Designing a minibinder against an ImmA/IrrE family metallo-endopeptidase

The target is an ImmA/IrrE family metallo-endopeptidase from Mycobacteriales: MTIQAASTTTERSVLASLRALIPNRTVTSQSEALRIAEHQATRLLELHSINDGPVPTELILELPKIEIELVDAPISGASFWNGNAWIIQINKHESHRRQRFTLAHEYKHIIDHNRADALYTGTRDTTPQQQAEQAADYFAGCLLVFRVVSPDRSRGGGLIGA

The starting binder, which serves as the first reference: MDKYEIFRIIIIVTLLIQDLEDILEGNYKFNPEISGLSIIKNYPPEAQKYLKKVYKEFAKNIKNASDEQKKELLEFYTKLRDELIEELKKL

Structure prediction before any mutation:
């Protein structure tokens, strides 16, 4: 089943707003990359006026140029641009709650498109790809799991301290 | 244990909690060949082997478990998650 994203009219897109949080320089550490991911999750909630309570799946499904494909293949999730829209492939046999996590995880990769080299430079023990996957998990966790911890960053509500 | 490692464990435990909730609601039949794929790939290779075992043991434990036994597991994982969150806040 494919769900068409909403219009891409003159309003500033959510995707553009989240991408703007990535600095115009190489990120200095994985801790900084994770703080950016947390800010992006918080901003996504703010843009949809979500303060408390359950995060609706529609938050991502209704974004412009996002299409979901439920697939019958043993994959965890995937995302790619098909020339017209961002396709997020989700395993149709995962539980509904796991599908929501996978959706958020893959959306973070879409936010990072063309900026991964600046965000994830690798460490002695971790490749840039592993760092990107960690940040995608962290984004999904901040969005879907740690809402109580994330809503008030000014009072030290982040999961990773300064 | 660093902050990110604790965070990863919290995610795993949270996903297992959610699977148990869906199973108890009658909305999901757990499949270890599928349910672990989205999170396991994000771990170092050594850890992936152990996580696959965790998911297989989870499936084995719930296959013949009563609803009461599943609720006991849910309470156990919920307490574990809450304890890990408190540890994360200290870091």
């Amino acid at each position: 089943m494919t769900i068409q994203a909403a219009s891409t009219t003159t309003e500033r897109s959510v995707l553009a707003s989240l991408r703007a949080l990535i600095p115009n320089r190489t990120v200095t550490s994985q801790s900084e990359a994770l703080r950016i991911a947390e800010h992006q999750a918080t901003r996504l909630l703010e843009l949809h006026s979500i303060n408390d309570g359950p995060v609706p799946t529609e938050l991502i499904l209704e974004l412009p140029k996002i299409e979901i494909e439920l697939v019958d293949a043993p994959i965890s999730g995937a995302s790619f641009w098909n020339g017209n829209a961002w396709i997020i492939q989700i395993n149709k046999h995962e539980s509904h709650r796991r599908q929501r996590f996978t959706l958020a995880h893959e959306y973070k990769h879409i936010i990072d498109h063309n900026r991964a080299d600046a965000l994830y430079t690798g460490t002695r023990d971790t490749t840039p790809q592993q760092q990107a996957e960690q940040a995608a998990d962290y984004f999904a966790g901040c969005l879907l799991v740690f809402r109580v911890v994330s809503p008030d960053r000014s009072r030290g509500g982040g999961l990773i301290g300064a | 244990m660093d902050k990110y490692e604790i965070f990863r464990i919290i995610i795993i435990v949270t996903l297992l909690i959610q699977d148990l909730e869906d199973i108890l609601e009658g909305n999901y039949k757990f499949n270890p060949e599928i349910s672990g794929l989205s999170i396991i790939k994000n771990y170092p290779p050594e850890a992936q082997k152990y996580l696959k075992k965790v998911y297989k043991e989870f499936a084995k434990n719930i296959k013949n478990a009563s609803d009461e036994q599943k609720k006991e597991l849910l309470e156990f994982y919920t307490k574990l998650r809450d304890e890990l969150i408190e540890e994360l806040k200290k870091l």

All structures and binding outcomes here come from computation, and none has been measured.

What happens with the binder replacement Y4N? In the first helix, Y4 rests against the target's L34 and Q134 and hydrogen-bonds to the Q134 backbone. Predicted affinity is lower, and the candidate has no reliable pose. Asparagine is small and poorly suited to helices, which may matter here, but there are no dependable contacts to confirm it.

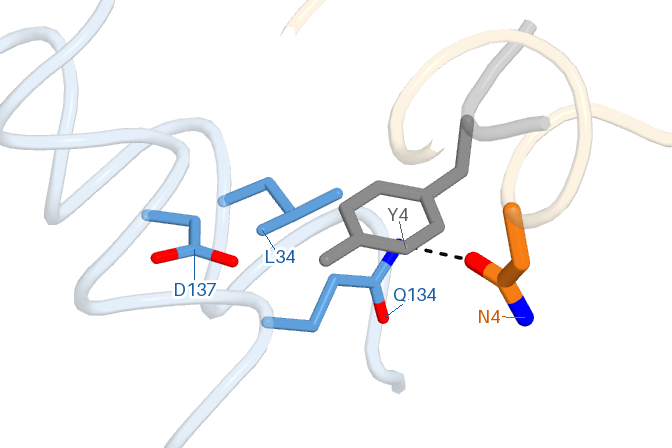
Y4N beside target L34, Q134 and D137, with the old side chain in gray, the new one in orange and the target's residues in blue. Throughout, dashed lines are the polar contacts of just the one model drawn; a bond that most other predictions lack is treated as absent in the text.

How does L15Q/E25R compare with the reference? Both sit in the first helix, L15 against target R98 and F101, and E25 in a salt bridge with target R97. Predicted affinity is about the same. The pose shifts, Q15 keeps R98 but loses F101, and R25 puts a positive charge near R97. The contacts do not explain why these apparent costs are tolerated.

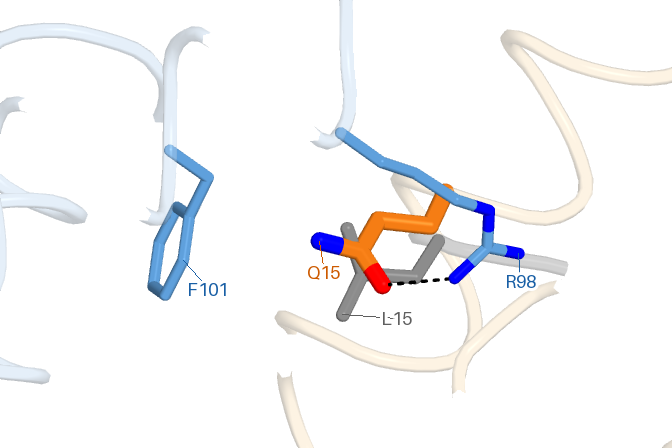
L15Q with target R98 and F101.

What does Y4K/L16N do? It removes the tyrosine that meets target L34 and Q134, along with a first-helix leucine that only grazes target R98. No real change in affinity is expected. K4 finds no lasting partner and N16 still grazes R98. In a shifted pose, binder D22 bonds to the target's H96 backbone and binder Y43 meets Q134, which may compensate.

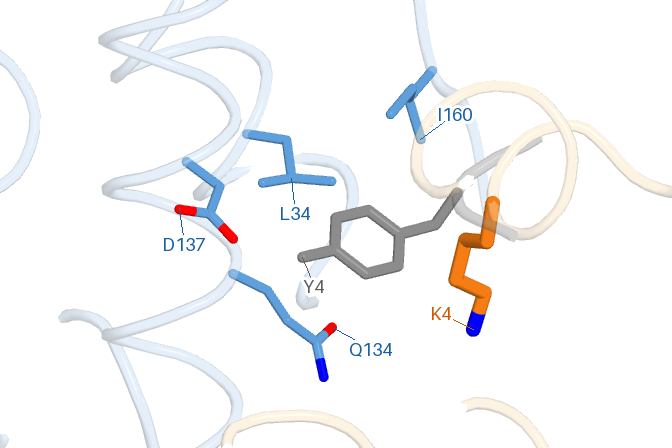
Y4K with target L34, Q134, D137 and I160.

What follows from Y4I/L37V? The same tyrosine goes, together with L37, which touches target S76 from the second helix. Predicted affinity again holds level, although neither new residue keeps a steady hold on the target. The tyrosine thus seems dispensable, at least in these pairs, and the Y4N result may say more about asparagine than about the missing ring.

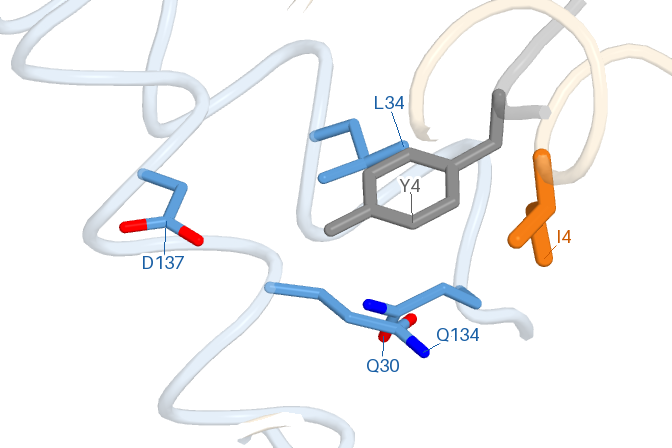
Y4I with target Q30, L34, Q134 and D137.

How does D19S/I34L fare? D19, in the first helix, hydrogen-bonds to target S95 and forms a salt bridge with R98, while the loop residue I34 lies against target H93 and E94. The pair leaves predicted affinity essentially unchanged. S19 loses the aspartate's contacts, but L34 of the binder keeps H93 and bonds through its backbone to target N91. Binder G36 and S38 also gain hydrogen bonds, to E94 and S76, perhaps offsetting the lost bridge.

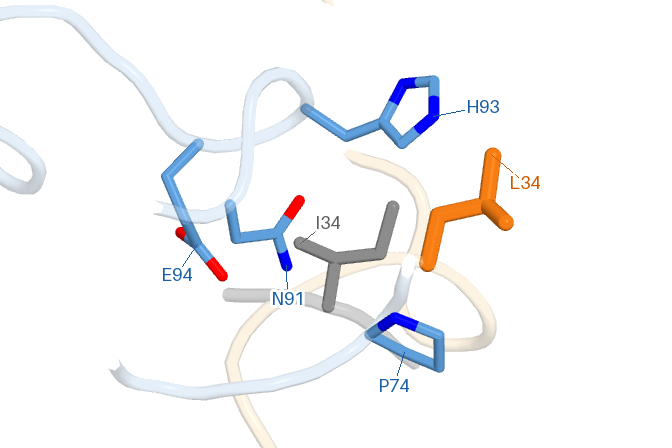
I34L with target P74, N91, H93 and E94.

What is the effect of K3Q/L37T? K3, at the start of the first helix, touches target I160, and L37 touches target S76. Affinity is expected to stay much as it is. Q3 moves to the neighboring L159, and T37 has no consistent contact. Since valine is also tolerated at 37, the leucine's contact with S76 probably contributes little.

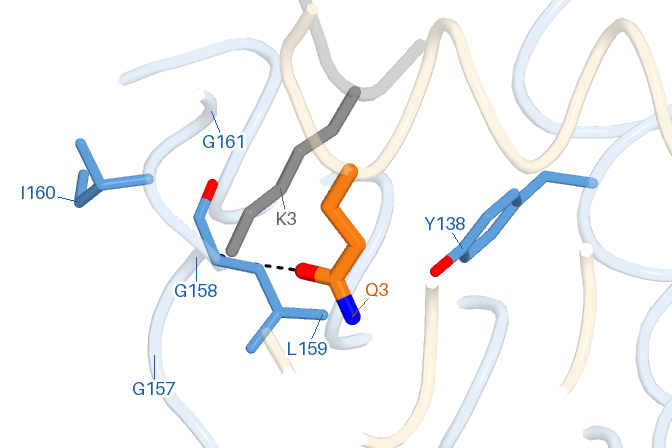
K3Q with target Y138 and the stretch from G157 to G161.

What comes of E21K/I39M? E21, in the first helix, forms a salt bridge with target R97, and I39, in the second, only brushes target F101 and D137. This candidate is expected to enhance affinity, and it becomes the reference. In a shifted pose, M39 settles against F101, while K21 lies along R97 and hydrogen-bonds to the target's A162 backbone. Binder Y4 and I11 also gain contacts with Y138 and G141. A flexible methionine plausibly reaches the aromatic ring better than a branched isoleucine, though neither replacement is tested alone.

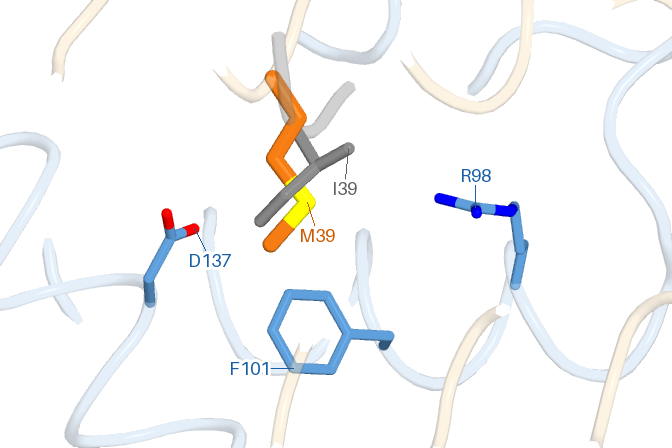
I39M with target R98, F101 and D137.

What does T14N/E25S do to this reference? In the first helix, T14 touches target V145 and E25 pairs with target R97. Predicted affinity falls. N14 still meets V145, S25 loses the bridge, and binder N42 and Y43 let go of target Q134. Asparagine may suit a nonpolar neighbor less well than threonine with its methyl group. The lost bridge is a doubtful explanation, because the earlier candidate with E25R gives it up at no evident cost.

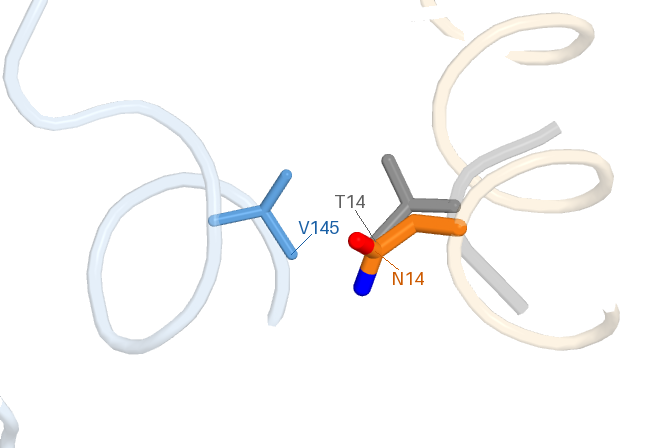
T14N with target V145.

What about L15M on its own? The leucine lies against target R98 and F101. The replacement is expected to reduce affinity. M15 keeps both neighbors, yet binder I11 loses G141, and N42 and Y43 lose Q134. The longer chain may disturb the fit around it, possibly near the new M39, which also meets F101. That would allow for glutamine being tolerated here before M39 is present.

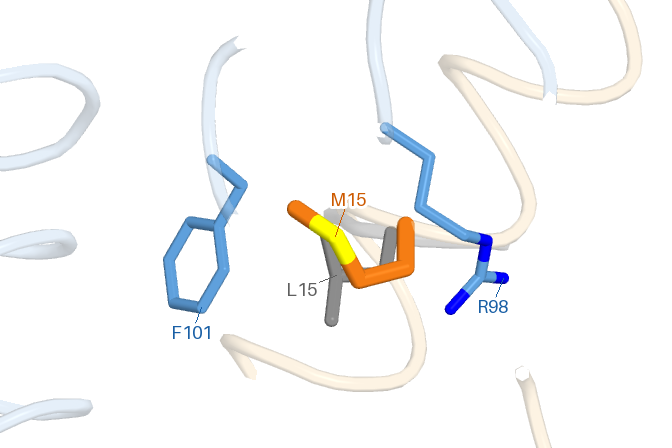
L15M with target R98 and F101.

How does G36I change matters? G36, in the second helix, makes only glancing contact with target R98. Predicted affinity is much higher, and G36I is carried forward in a new reference. I36 itself still only grazes R98. The gains lie further along the binder, where the K41 backbone bonds to target Q130, P44 meets T126 and P45 meets D125. Replacing a flexible glycine may steady the helix and position the loop after it, so the benefit is probably indirect.

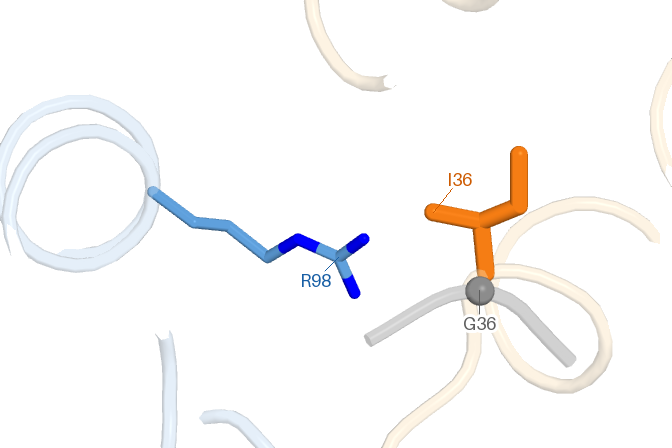
G36I with target R98.

What happens with N27G/I85V? The loop residue N27 lightly touches target H96, and I85, in the fourth helix, has no steady target contact in this reference. Predicted affinity drops sharply. G27 leaves H96 and V85 just reaches target L159. Binder P44 and P45 lose their contacts, and a salt bridge between binder K3 and target E38 disappears. A looser loop or poorer packing within the binder could be responsible, but the pair does not show which.

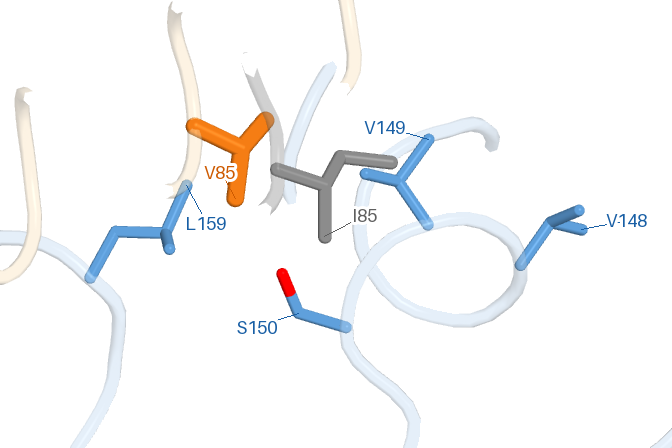
I85V with target V148, V149, S150 and L159.

How does P44Q turn out? This proline, in the loop after the second helix, rests against target T126. The candidate is expected to reduce affinity greatly. Q44 has no stable partner, the pose shifts, and the binder loses the K41 bond to Q130, the K21 contact with R97 and the K3 bridge. Proline restricts the backbone, so its likely role is to hold this loop in shape.

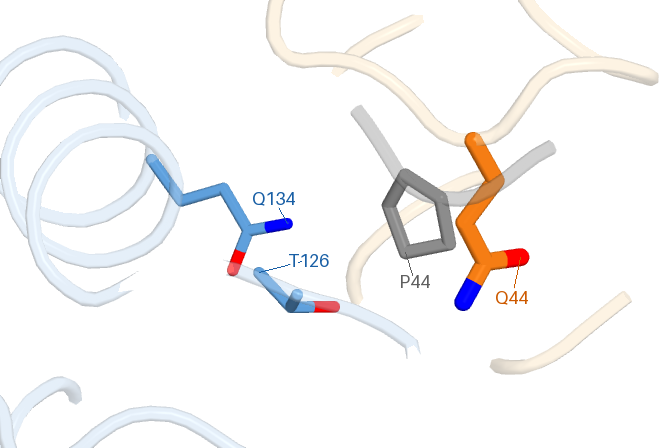
P44Q with target T126 and Q134.

What is the result of I10V/Y43H? I10, in the first helix, contacts target F146, while the loop residue Y43 lies against target Q134 and hydrogen-bonds to D137. Predicted affinity is far lower. V10 no longer holds F146, H43 only skims D137, and the pose moves, again breaking the K41 bond to Q130. Both new side chains are smaller and probably fall short of their partners, though their shares of the loss cannot be separated.

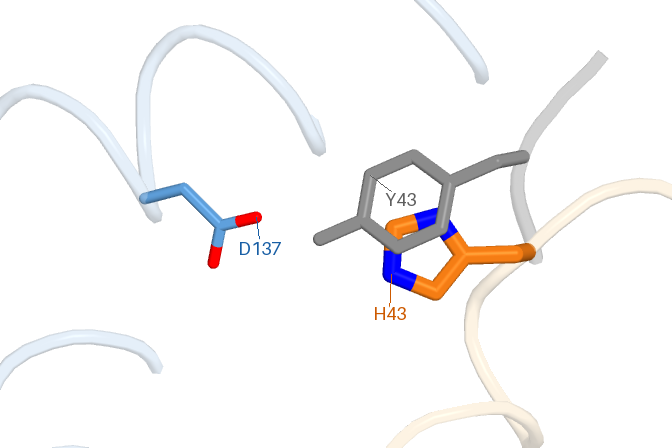
Y43H with target D137, the old binder laid onto the new pose.

What does K3R/K21R bring? In the first helix, K3 bridges to target E38 and K21 lies along target R97. A large fall in affinity is predicted. R3 loses the bridge and only brushes Y138 and V149, while R21 stays by R97 and bonds to the G161 backbone. The pose shifts, and binder K41, N42 and Y43 lose contacts with Q130 and Q134. The charges are unchanged, so arginine's bulkier end may be what unseats the binder, at either position.

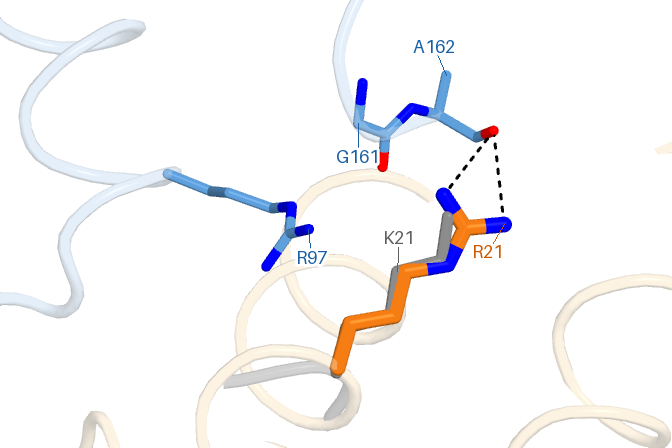
K21R with target R97, G161 and A162.

How does R8Y/L88Y compare? R8, in the first helix, scarcely reaches target Q134, and L88, in the fourth, sits against target F146. Predicted affinity is higher, making this candidate the reference. Y8 lies across Q134 and D137 and hydrogen-bonds to the Q134 backbone, Y88 only grazes F146, and binder I11 gains V145. Y8 seems the likelier contributor, with a ring for packing and a hydroxyl for bonding, but it is not tested alone. The K3 bridge and the P44 contact with T126 both vanish, which suggests that neither contact is essential.

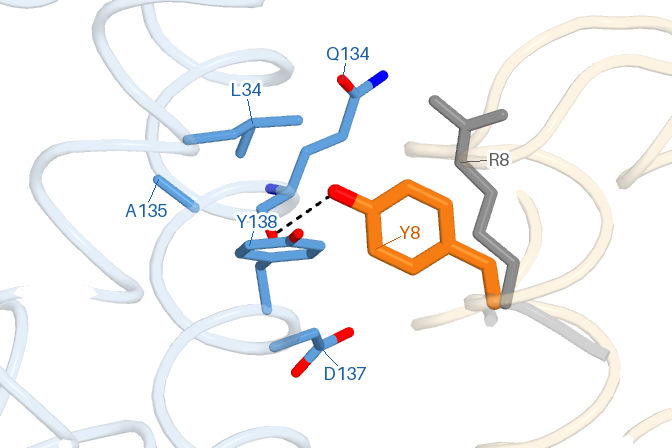
R8Y with target L34, Q134, A135, D137 and Y138.

What does F7I do? From the first helix, F7 covers target Y138, G141, C142 and F146. Predicted affinity hardly moves, and the reference stays. I7 keeps Y138 and F146 and adds I160, while binder R81 and I85 reach target V149. A smaller nonpolar side chain apparently serves here, perhaps helped by those added contacts.

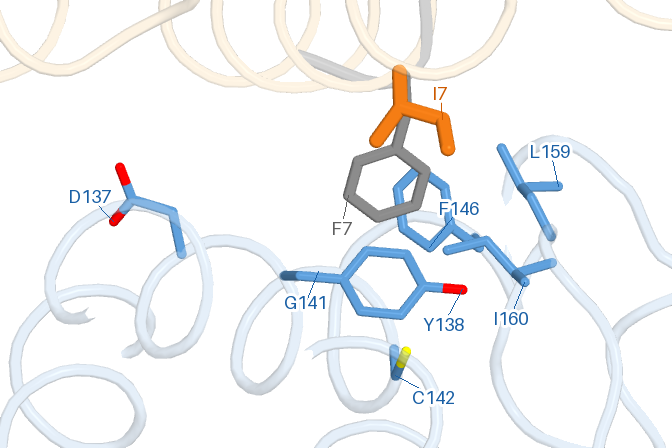
F7I with target D137, Y138, G141, C142, F146, L159 and I160.

The best design overall carries R8Y/E21K/G36I/I39M/L88Y. Its modelled interface is confident, and its predicted affinity is far higher than that of the starting binder.

Its sequence is: MDKYEIFYIIIIVTLLIQDLKDILEGNYKFNPEISILSMIKNYPPEAQKYLKKVYKEFAKNIKNASDEQKKELLEFYTKLRDELIEEYKKL

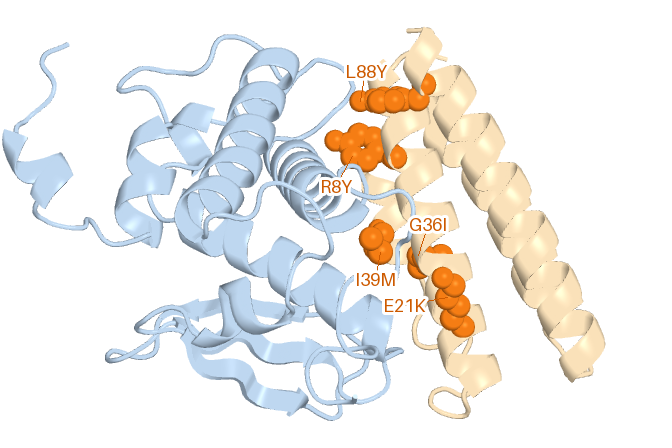
The whole final complex, with the target in pale blue, the binder in pale orange and the side chains that differ from the start as orange spheres.

For this target, the predictions favor a nonpolar helix face against F101, Y138, G141, V145 and F146. The binder supplies it with phenylalanine or isoleucine at 7, isoleucine at 10 and 11, and leucine at 15, joined by methionine at 39. Tyrosines at 8 and 43 suit target Q134 and D137, where they can both pack and hydrogen-bond. Binder D19, D22 and E25 complement the target's stretch from S95 to R98, although the bridges from 19 and 25 can be lost in some pairings without a predicted penalty.

The predictions also favor what appears to be a firm second helix and following loop, with isoleucine at 36 and proline at 44 helping the backbone at 41 and 42 meet target Q130 and Q134. They argue against Y4N, L15M and P44Q individually, and against T14N/E25S, N27G/I85V, I10V/Y43H and K3R/K21R as pairs. Even a conservative replacement deserves caution if it disturbs the way that second helix and loop sit on the target.